Substitutions in a minibinder against a Fagaceae cystatin domain protein

The target was a cystatin domain-containing protein from Fagaceae.

Target sequence: MKALNCFYLLSLLTLSLYATAMGGTGVFLDKGGWQPIRDVKDPFIQTLGWISVTQHNKRTGPPLSFVEVFKADIRKDKGTYYRVDLTAKDRLVSKKYQAIILELEEGLDLMSFTPLGR

Starting minibinder sequence: MDDLSLEELREILKEFLEYGFELQDIYDEVMEELEEDPDNEGLKEALKIIREMFNDLAEIFKVIAKEIRKKARGNGDGDDLFINN

Here is the predicted structure of the unmutated complex.
């Protein structure tokens, strides 16, 4: 196993230990709060995907072209969070991503954008 | 926008989304042409312009989405707008 893979695995372990330590005290780590959105074809939900890809493209490397949201969840906490699973093209090759968006009074803010491992 | 109903705002959003997908089709066609002619600066500039149009569209979406949520909260529907049994 190469040294890079070891650092990756150590990073995941460190993140897991940190999450465990925080989870002992934090309500924010309660994962039971996500509800599925049944109508993912709703224009509002699809635009969350578009906004997510566009903000991602401004922050990072090769630009992606949004295709569709195919699964979405909503969570109410100290605000409204959306979790969307989306397809986007990376140089004409379709790939899947998950975005988390926070709804604020001022607008929508992309919290994370990560590959879904395909 | 203040005098538009929730359903009218959703329809406007849908129309802008359809326009956005048409722009993405054009983007993909330019990308395919650029792959066949990688040194074509005109095609590179076209891609840049279309990406800026995607950004403009995203700002329009944010404005309409904000208005939809504002009206949903005023009606007492809140987060249930998209969730059904």
């Amino acid at each position: 196993m190469k040294a890079l893979n070891c650092f990756y695995l150590l990073s995941l372990l460190t993140l897991s230990l940190y999450a465990t330590a925080m989870g002992g005290t934090g309500v924010f780590l309660d994962k039971g709060g996500w509800q599925p959105i049944r109508d993912v074809k709703d224009p509002f939900i699809q635009t969350l995907g578009w906004i997510s890809v566009t903000q991602h493209n401004k922050r990072t490397g090769p630009p992606l072209s949004f295709v569709e949201v195919f699964k979405a969840d909503i969570r109410k906490d100290k605000g409204t969070y959306y979790r969307v699973d989306l397809t986007a093209k990376d140089r004409l090759v379709s790939k899947k991503y998950q975005a988390i968006i926070l709804e604020l009074e001022e607008g929508l803010d992309l919290m994370s954008f990560t590959p879904l491992g395909r | 926008m203040d005098d538009l109903s929730l359903e009218e705002l959703r329809e406007i959003l849908k129309e802008f989304l359809e326009y956005g997908f048409e722009l993405q089709d054009i983007y993909d066609e330019v990308m395919e042409e650029l792959e066949e002619d990688p040194d074509n600066e005109g095609l590179k500039e076209a891609l840049k312009i279309i990406r800026e149009m995607f950004n403009d569209l995203a700002e329009i979406f944010k404005v309409i989405a904000k208005e939809i949520r504002k009206k949903a909260r005023g009606n007492g529907d809140g987060d249930d707008l998209f969730i059904n049994n």

All structures and binding outcomes described here were computed, and none was measured.

The first variant made two changes to the binder, E32K and E59P. The predicted outcome for binding was a decline from the reference, the best design so far and at this point the starting one. Position 32, in the binder's first helix, only grazed target L92 with either charge. E59, in the second helix, had formed a salt bridge with target K58, whereas proline made no steady contact, and the pose shifted. Proline also lacks the backbone NH that a helix needs, so it was the likelier cause.

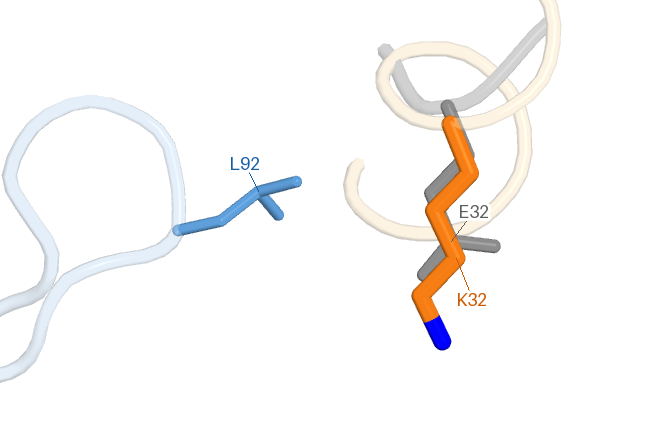
E32K beside target L92, with the old side chain in gray, the new one in orange and target residues in blue. Here and below, any dashes link polar atoms that lie close in one sampled model; the discussion ignores those that don't recur across predictions.

For L17G, E59Q, D79E and N84R, the model expected binding to fall sharply, and it could not place the binder with confidence. L17 in the first helix had packed against target P43 and Q46, while D79 and N84 in the tail had hardly met the target. Glycine removed a hydrophobic side chain and glutamine removed the charge that paired with target K58, either of which could have hurt.

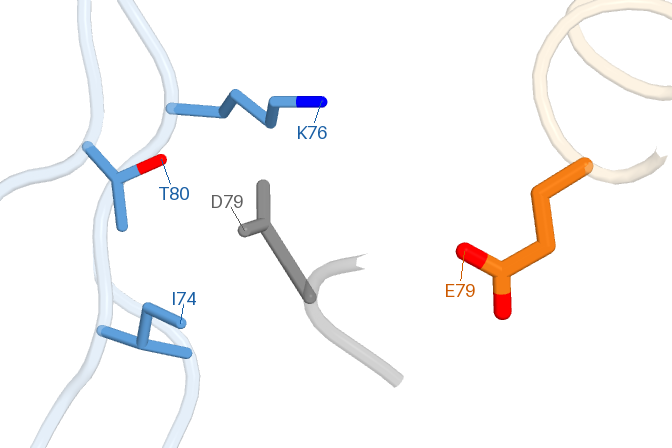
D79E near target I74, K76 and T80, with the variant laid onto the earlier design's pose.

When L13F and M31L were applied, predicted binding weakened greatly. Phenylalanine at 13 touched target P43, F44 and T47, just as leucine had, but L31 lost methionine's contact with target R91 and the pose moved. The ring may have been too bulky for its site, although the two first-helix substitutions were not separated.

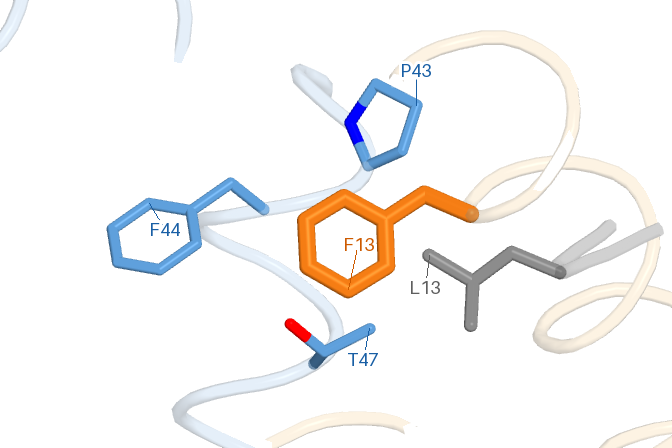
L13F against target P43, F44 and T47.

The combination L13H, F21Y, Y27N and R51K was expected to weaken the complex severely, and it gave no reliable pose. Histidine put a polar ring into the largely hydrophobic site of L13. F21 had lain on target F66 and V67, R51 had rested on target P63, and Y27 had been marginal. Both variants that replaced L13 fared badly, suggesting that leucine suited it, though both carried other changes.

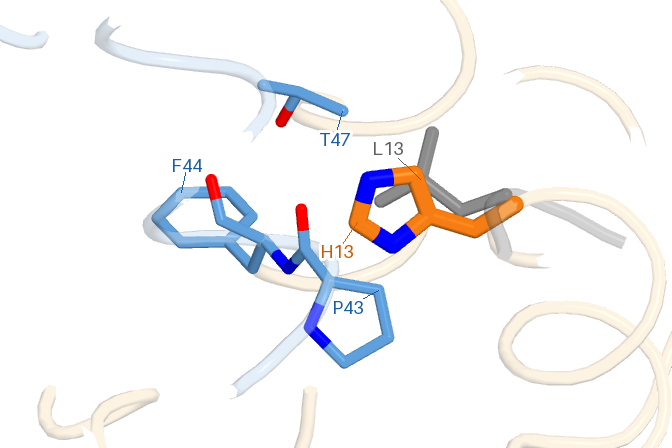
L13H near target P43, F44 and T47, with the variant laid onto the earlier design's pose.

With A58E and D80E in place, the target was predicted to be engaged better than by the reference. A58, in the second helix, had simply packed on target T54. The longer glutamate reached target Q55 with a hydrogen bond and target K58 with a salt bridge. Binder N55 traded packing on that lysine for a hydrogen bond to it, while M31 and R51 lost their contacts with target R91 and P63. Tail position 80 made no steady contact in either form, so the new polar pairings were the more plausible source of the gain. This variant became the reference.

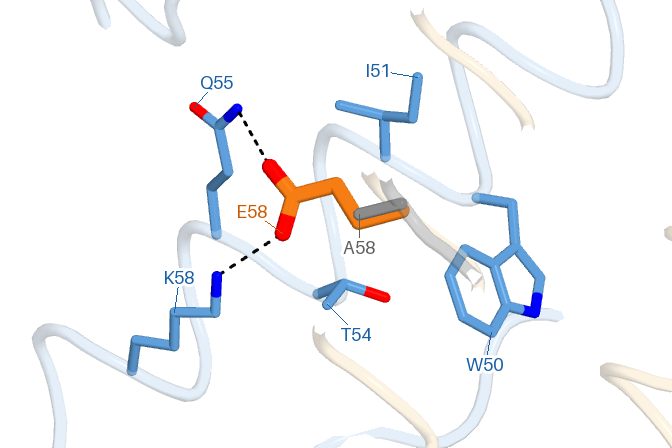
A58E among target W50, I51, T54, Q55 and K58, with the old binder laid onto the new pose.

Two changes were then made to the second helix, F54I and R73H. The predicted outcome was essentially no change, and the reference stayed. Isoleucine only skimmed target W50, on which F54 had packed, and position 73 had no lasting contact before or after. Binder E58 gained packing on target T54 as N55 lost its hydrogen bond. An aromatic ring at 54 seemed dispensable.

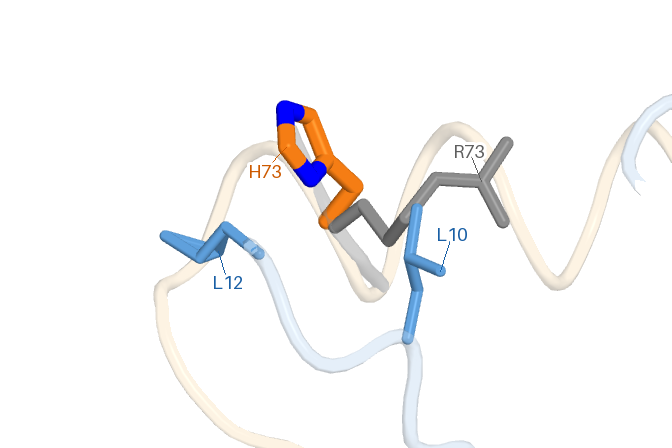
R73H near target L10 and L12, with the old binder laid onto the new pose.

For Y27I and F82K, the model expected binding to fall. Y27 had packed on target P63, and F82 in the tail had sat against target I37, F44, I45 and I74. Neither replacement held a steady contact, and binder I68 also came away from target F44. A charged lysine is a poor match for such a hydrophobic patch, which made F82K the stronger suspect.

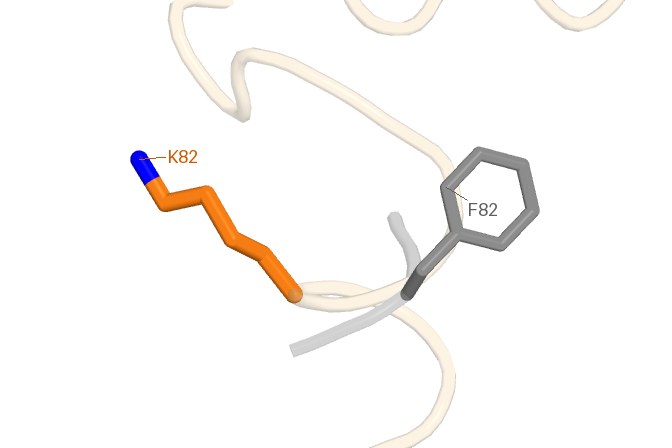
F82K, with the old binder laid onto the new pose and no target residue close enough to be drawn.

When K14A, L17R, Q24V and N85L were applied, predicted binding dropped steeply and the pose became uncertain. All four positions had touched the target: K14 at P43, L17 at P43, Q46 and W50, Q24 at S65 and F66, and N85 at D39. Arginine brought a charge to a packing site, and valine could not replace the hydrogen bond from Q24 to the backbone of target F66. Either might have contributed.

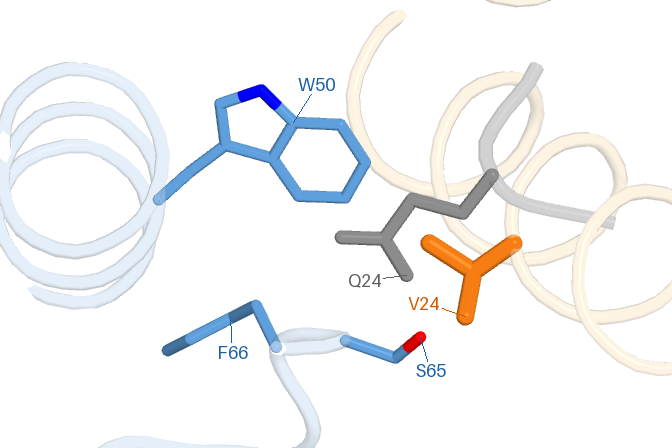
Q24V near target W50, S65 and F66.

The pair L17F and Q24M was also expected to weaken the complex greatly. F17 packed on target Q46, T47 and W50 but no longer on P43, and binder L13 lost target T47, as though the ring had crowded it out. M24 packed on target W50, S65 and F66 but could not donate glutamine's hydrogen bond. Larger or greasier side chains did not help here, perhaps because fit at 17 and polarity at 24 mattered more.

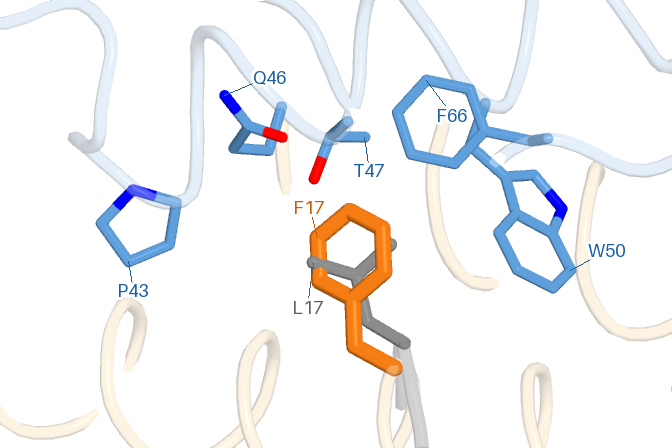
L17F among target P43, Q46, T47, W50 and F66.

With E58F and A65W in place, the target was predicted to be engaged about as well as by the reference, which was retained. F58 gave up the hydrogen bond and salt bridge and instead packed on target I51 and Q55. Further along the second helix, A65 had touched only target F44, while tryptophan also reached E103 and L108. Neighbouring contacts were both gained and lost. Added packing may have offset the missing polar bonds, and there was evidently room for a large residue at 65.

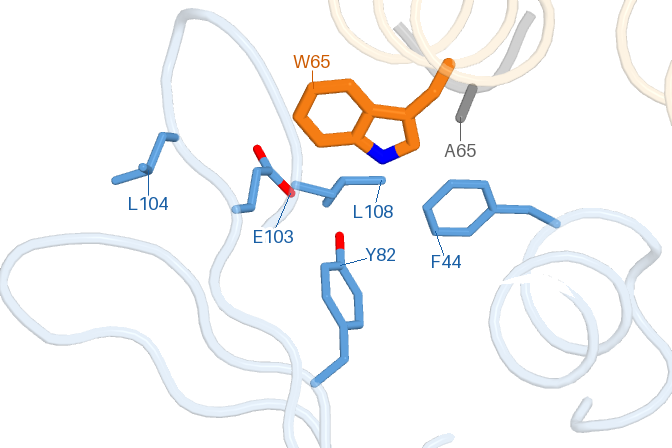
A65W among target F44, Y82, E103, L104 and L108.

The binder next received Y27E and K66R. The predicted outcome for binding was no real change, despite a shift in pose. Glutamate at 27 lost the packing on target P63, and arginine at 66 only brushed target E105 and E106, much as lysine had brushed E105. The Y27 contact thus appeared expendable, which supported blaming F82K for the earlier decline.

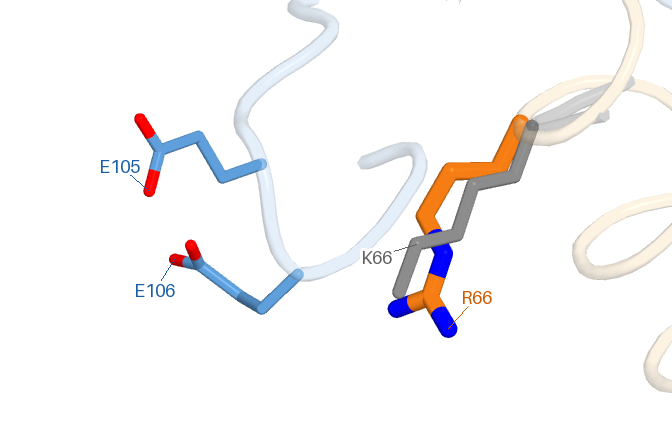
K66R near target E105 and E106.

For R10K and N85Q, the model expected binding to hold. Lysine at 10, early in the first helix, kept the salt bridge with target D42 but lost the packing on P43. At the end of the tail, Q85 sat more loosely against target D39 than N85 had. Neither loss seemed to matter much.

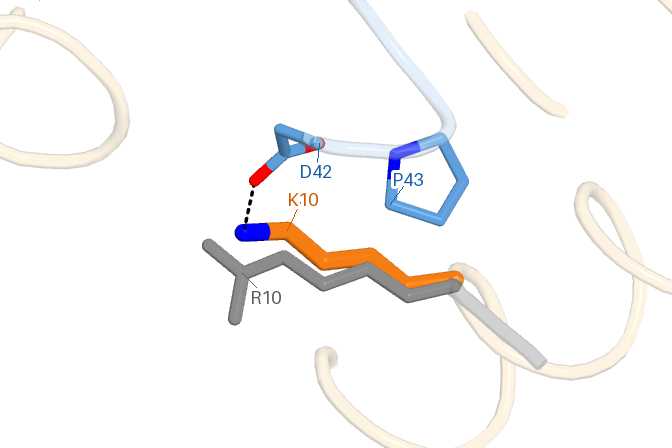
R10K beside target D42 and P43.

When R10K was applied with N75D instead, predicted binding again persisted about unchanged. This time lysine kept the packing on target P43 as well as the bridge to D42, and position 75, in the second helix, had no steady contact either way. Either basic residue appeared to serve at 10, and the reference kept its arginine.

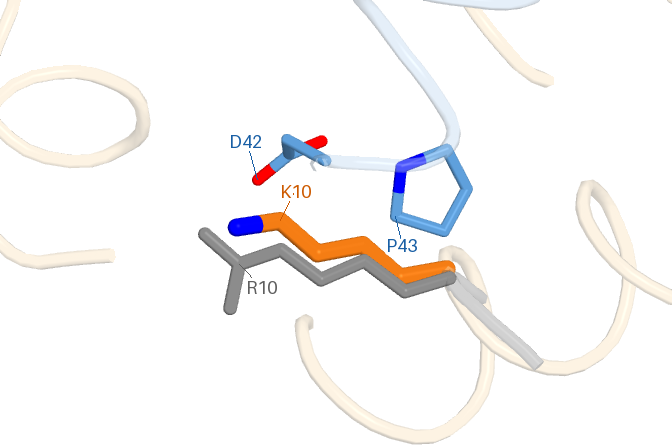
R10K with target D42 and P43.

The pair Y27Q and L57P was expected to weaken the complex. Q27 still lay on target P63 and P57 still lay on target W50, so the direct contacts did not explain the result. Elsewhere some polar bonds appeared, while binder L13 lost target T47 and binder R69 lost target F44. A proline within the second helix probably distorted it, echoing the decline with E59P.

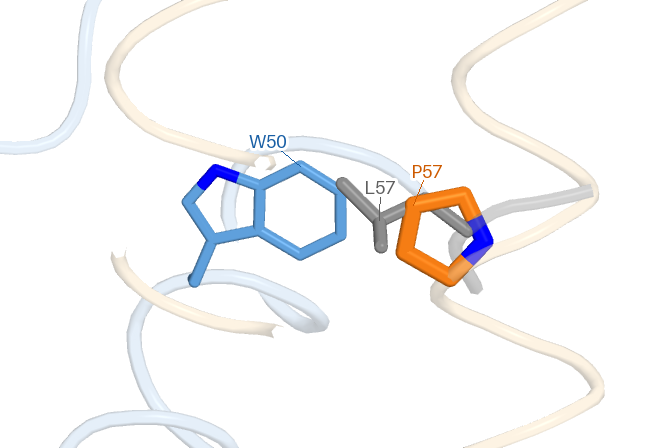
L57P against target W50.

With K14L and K62L in place, the modelled binder engaged the target about as well as the reference did. Leucine at 14 packed on target P43 as lysine had. At 62, in the second helix, it turned a glancing approach into packing on target G107 and L108. Neither lysine's charge seemed necessary, but the extra hydrophobic contact brought no clear gain and was not kept.

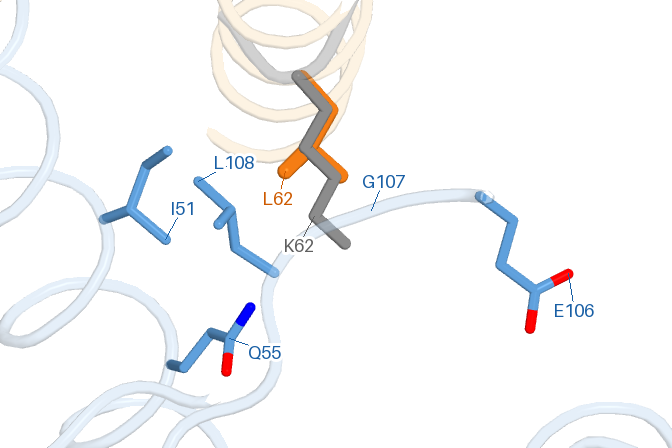
K62L near target I51, Q55, E106, G107 and L108.

Another variant made the changes D28Q and F61M. The predicted outcome for binding was an improvement. Q28, in the first helix, hydrogen-bonded to target S65 as aspartate had. M61, in the second, stayed on target T47 and W50 but no longer touched I51, on which binder K62 now packed. The backbone of binder G20 gained a hydrogen bond to target W50 and binder R69 gained one to target Y82, although I68 lost target F44. Flexible methionine may have let the helices settle better around W50, but its effect was not isolated. This variant became the reference.

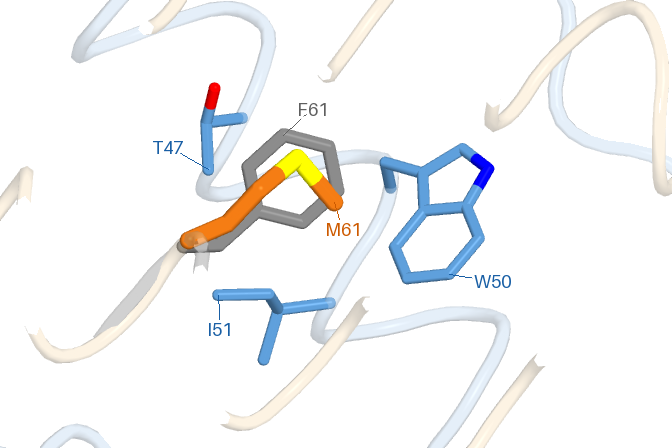
F61M against target T47, W50 and I51.

For I26E, R69Y, F82W and I83L, the model expected binding to fall. Position 26 made no steady contact. In the tail, W82 preserved the contacts of phenylalanine, and L83 added target Q35 and I37 to its packing on I74. The clear loss was at 69 in the second helix, where arginine had packed on target F44, hydrogen-bonded to target Y82 and formed a salt bridge with target E103. Tyrosine only packed on E103, so losing that network probably outweighed any gain in the tail.

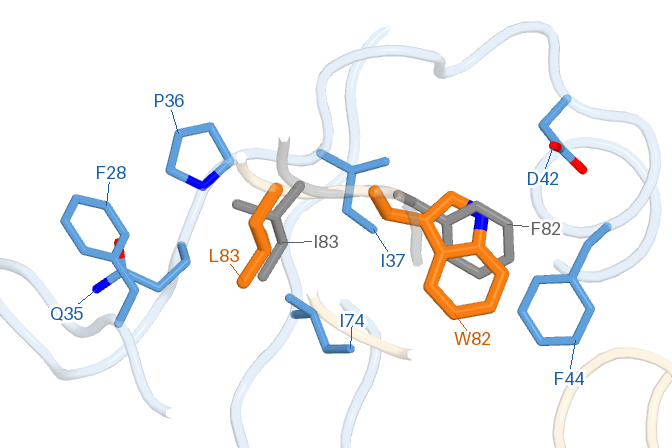
F82W and I83L among target F28, Q35, P36, I37, D42, F44 and I74.

When F21K, F54I, A65M and I68M were applied, predicted binding strengthened, and this variant became the reference. M65 extended from target F44 to T47, L48, I51 and L108, and M68 packed on F44, which isoleucine had hardly reached. K21 stayed on target F66 and exchanged packing on V67 for a hydrogen bond to its backbone. I54 kept the contact with target W50. Binder Q24 gained a hydrogen bond to target T54, while N55 lost its bond to target K58. Filling the hydrophobic surface around target F44 was a plausible explanation, though no single substitution could be credited.

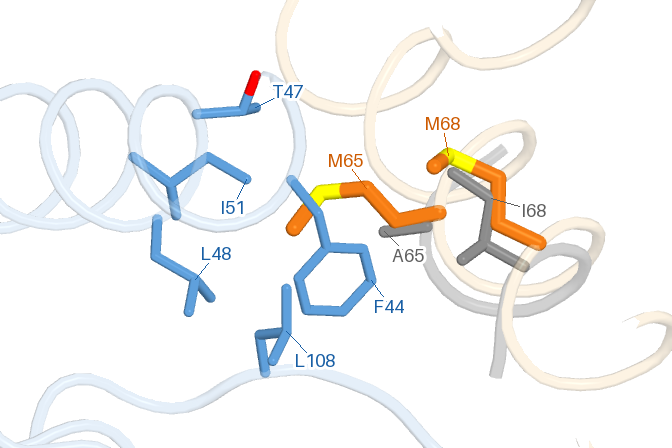
A65M and I68M against target F44, T47, L48, I51 and L108.

That variant was the best design overall. It carried F21K, D28Q, F54I, A58E, F61M, A65M, I68M and D80E, had a confidently modelled interface, and was predicted to bind far better than the starting design.

Final minibinder sequence: MDDLSLEELREILKEFLEYGKELQDIYQEVMEELEEDPDNEGLKEALKIIREMINDLEEIMKVIMKEMRKKARGNGDGDELFINN

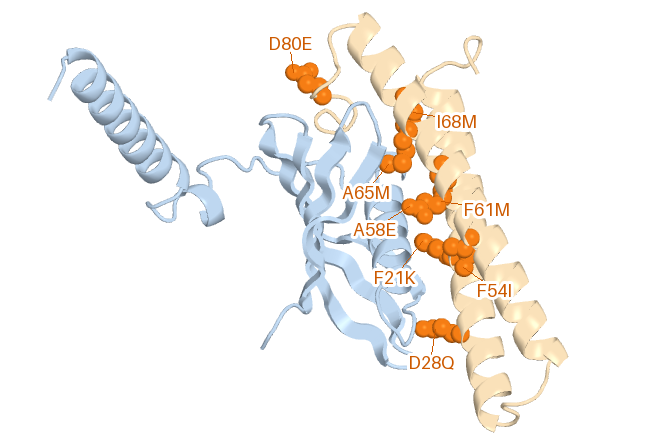
The whole final complex, with the target in pale blue, the binder in pale orange and the side chains that differ from the start as orange spheres.

Taken together, the predictions favored a binder that covered the target helix from P43 to K58, especially F44, T47 and W50, with well-fitted hydrophobic side chains. That meant leucine at binder positions 13, 17 and 57, flexible methionine at 61, 65 and 68, and phenylalanine at 82 against target I37, F44 and I45. Around this core they favored a basic residue at 10 for target D42, glutamine at 24 for the backbone of target F66, and arginine at 69 for target E103. Glutamate at 58 suited target Q55 and K58, although phenylalanine was tolerated there alongside A65W. Positions 14, 27, 54, 62 and 66 looked more forgiving.

The predictions disfavored proline within the second helix, rings at 13 or 17, glycine or arginine at 17, lysine at 82, and loss of the polar bonds made by 24 and 69. Because every variant combined substitutions, these preferences remained inferences from the overall pattern.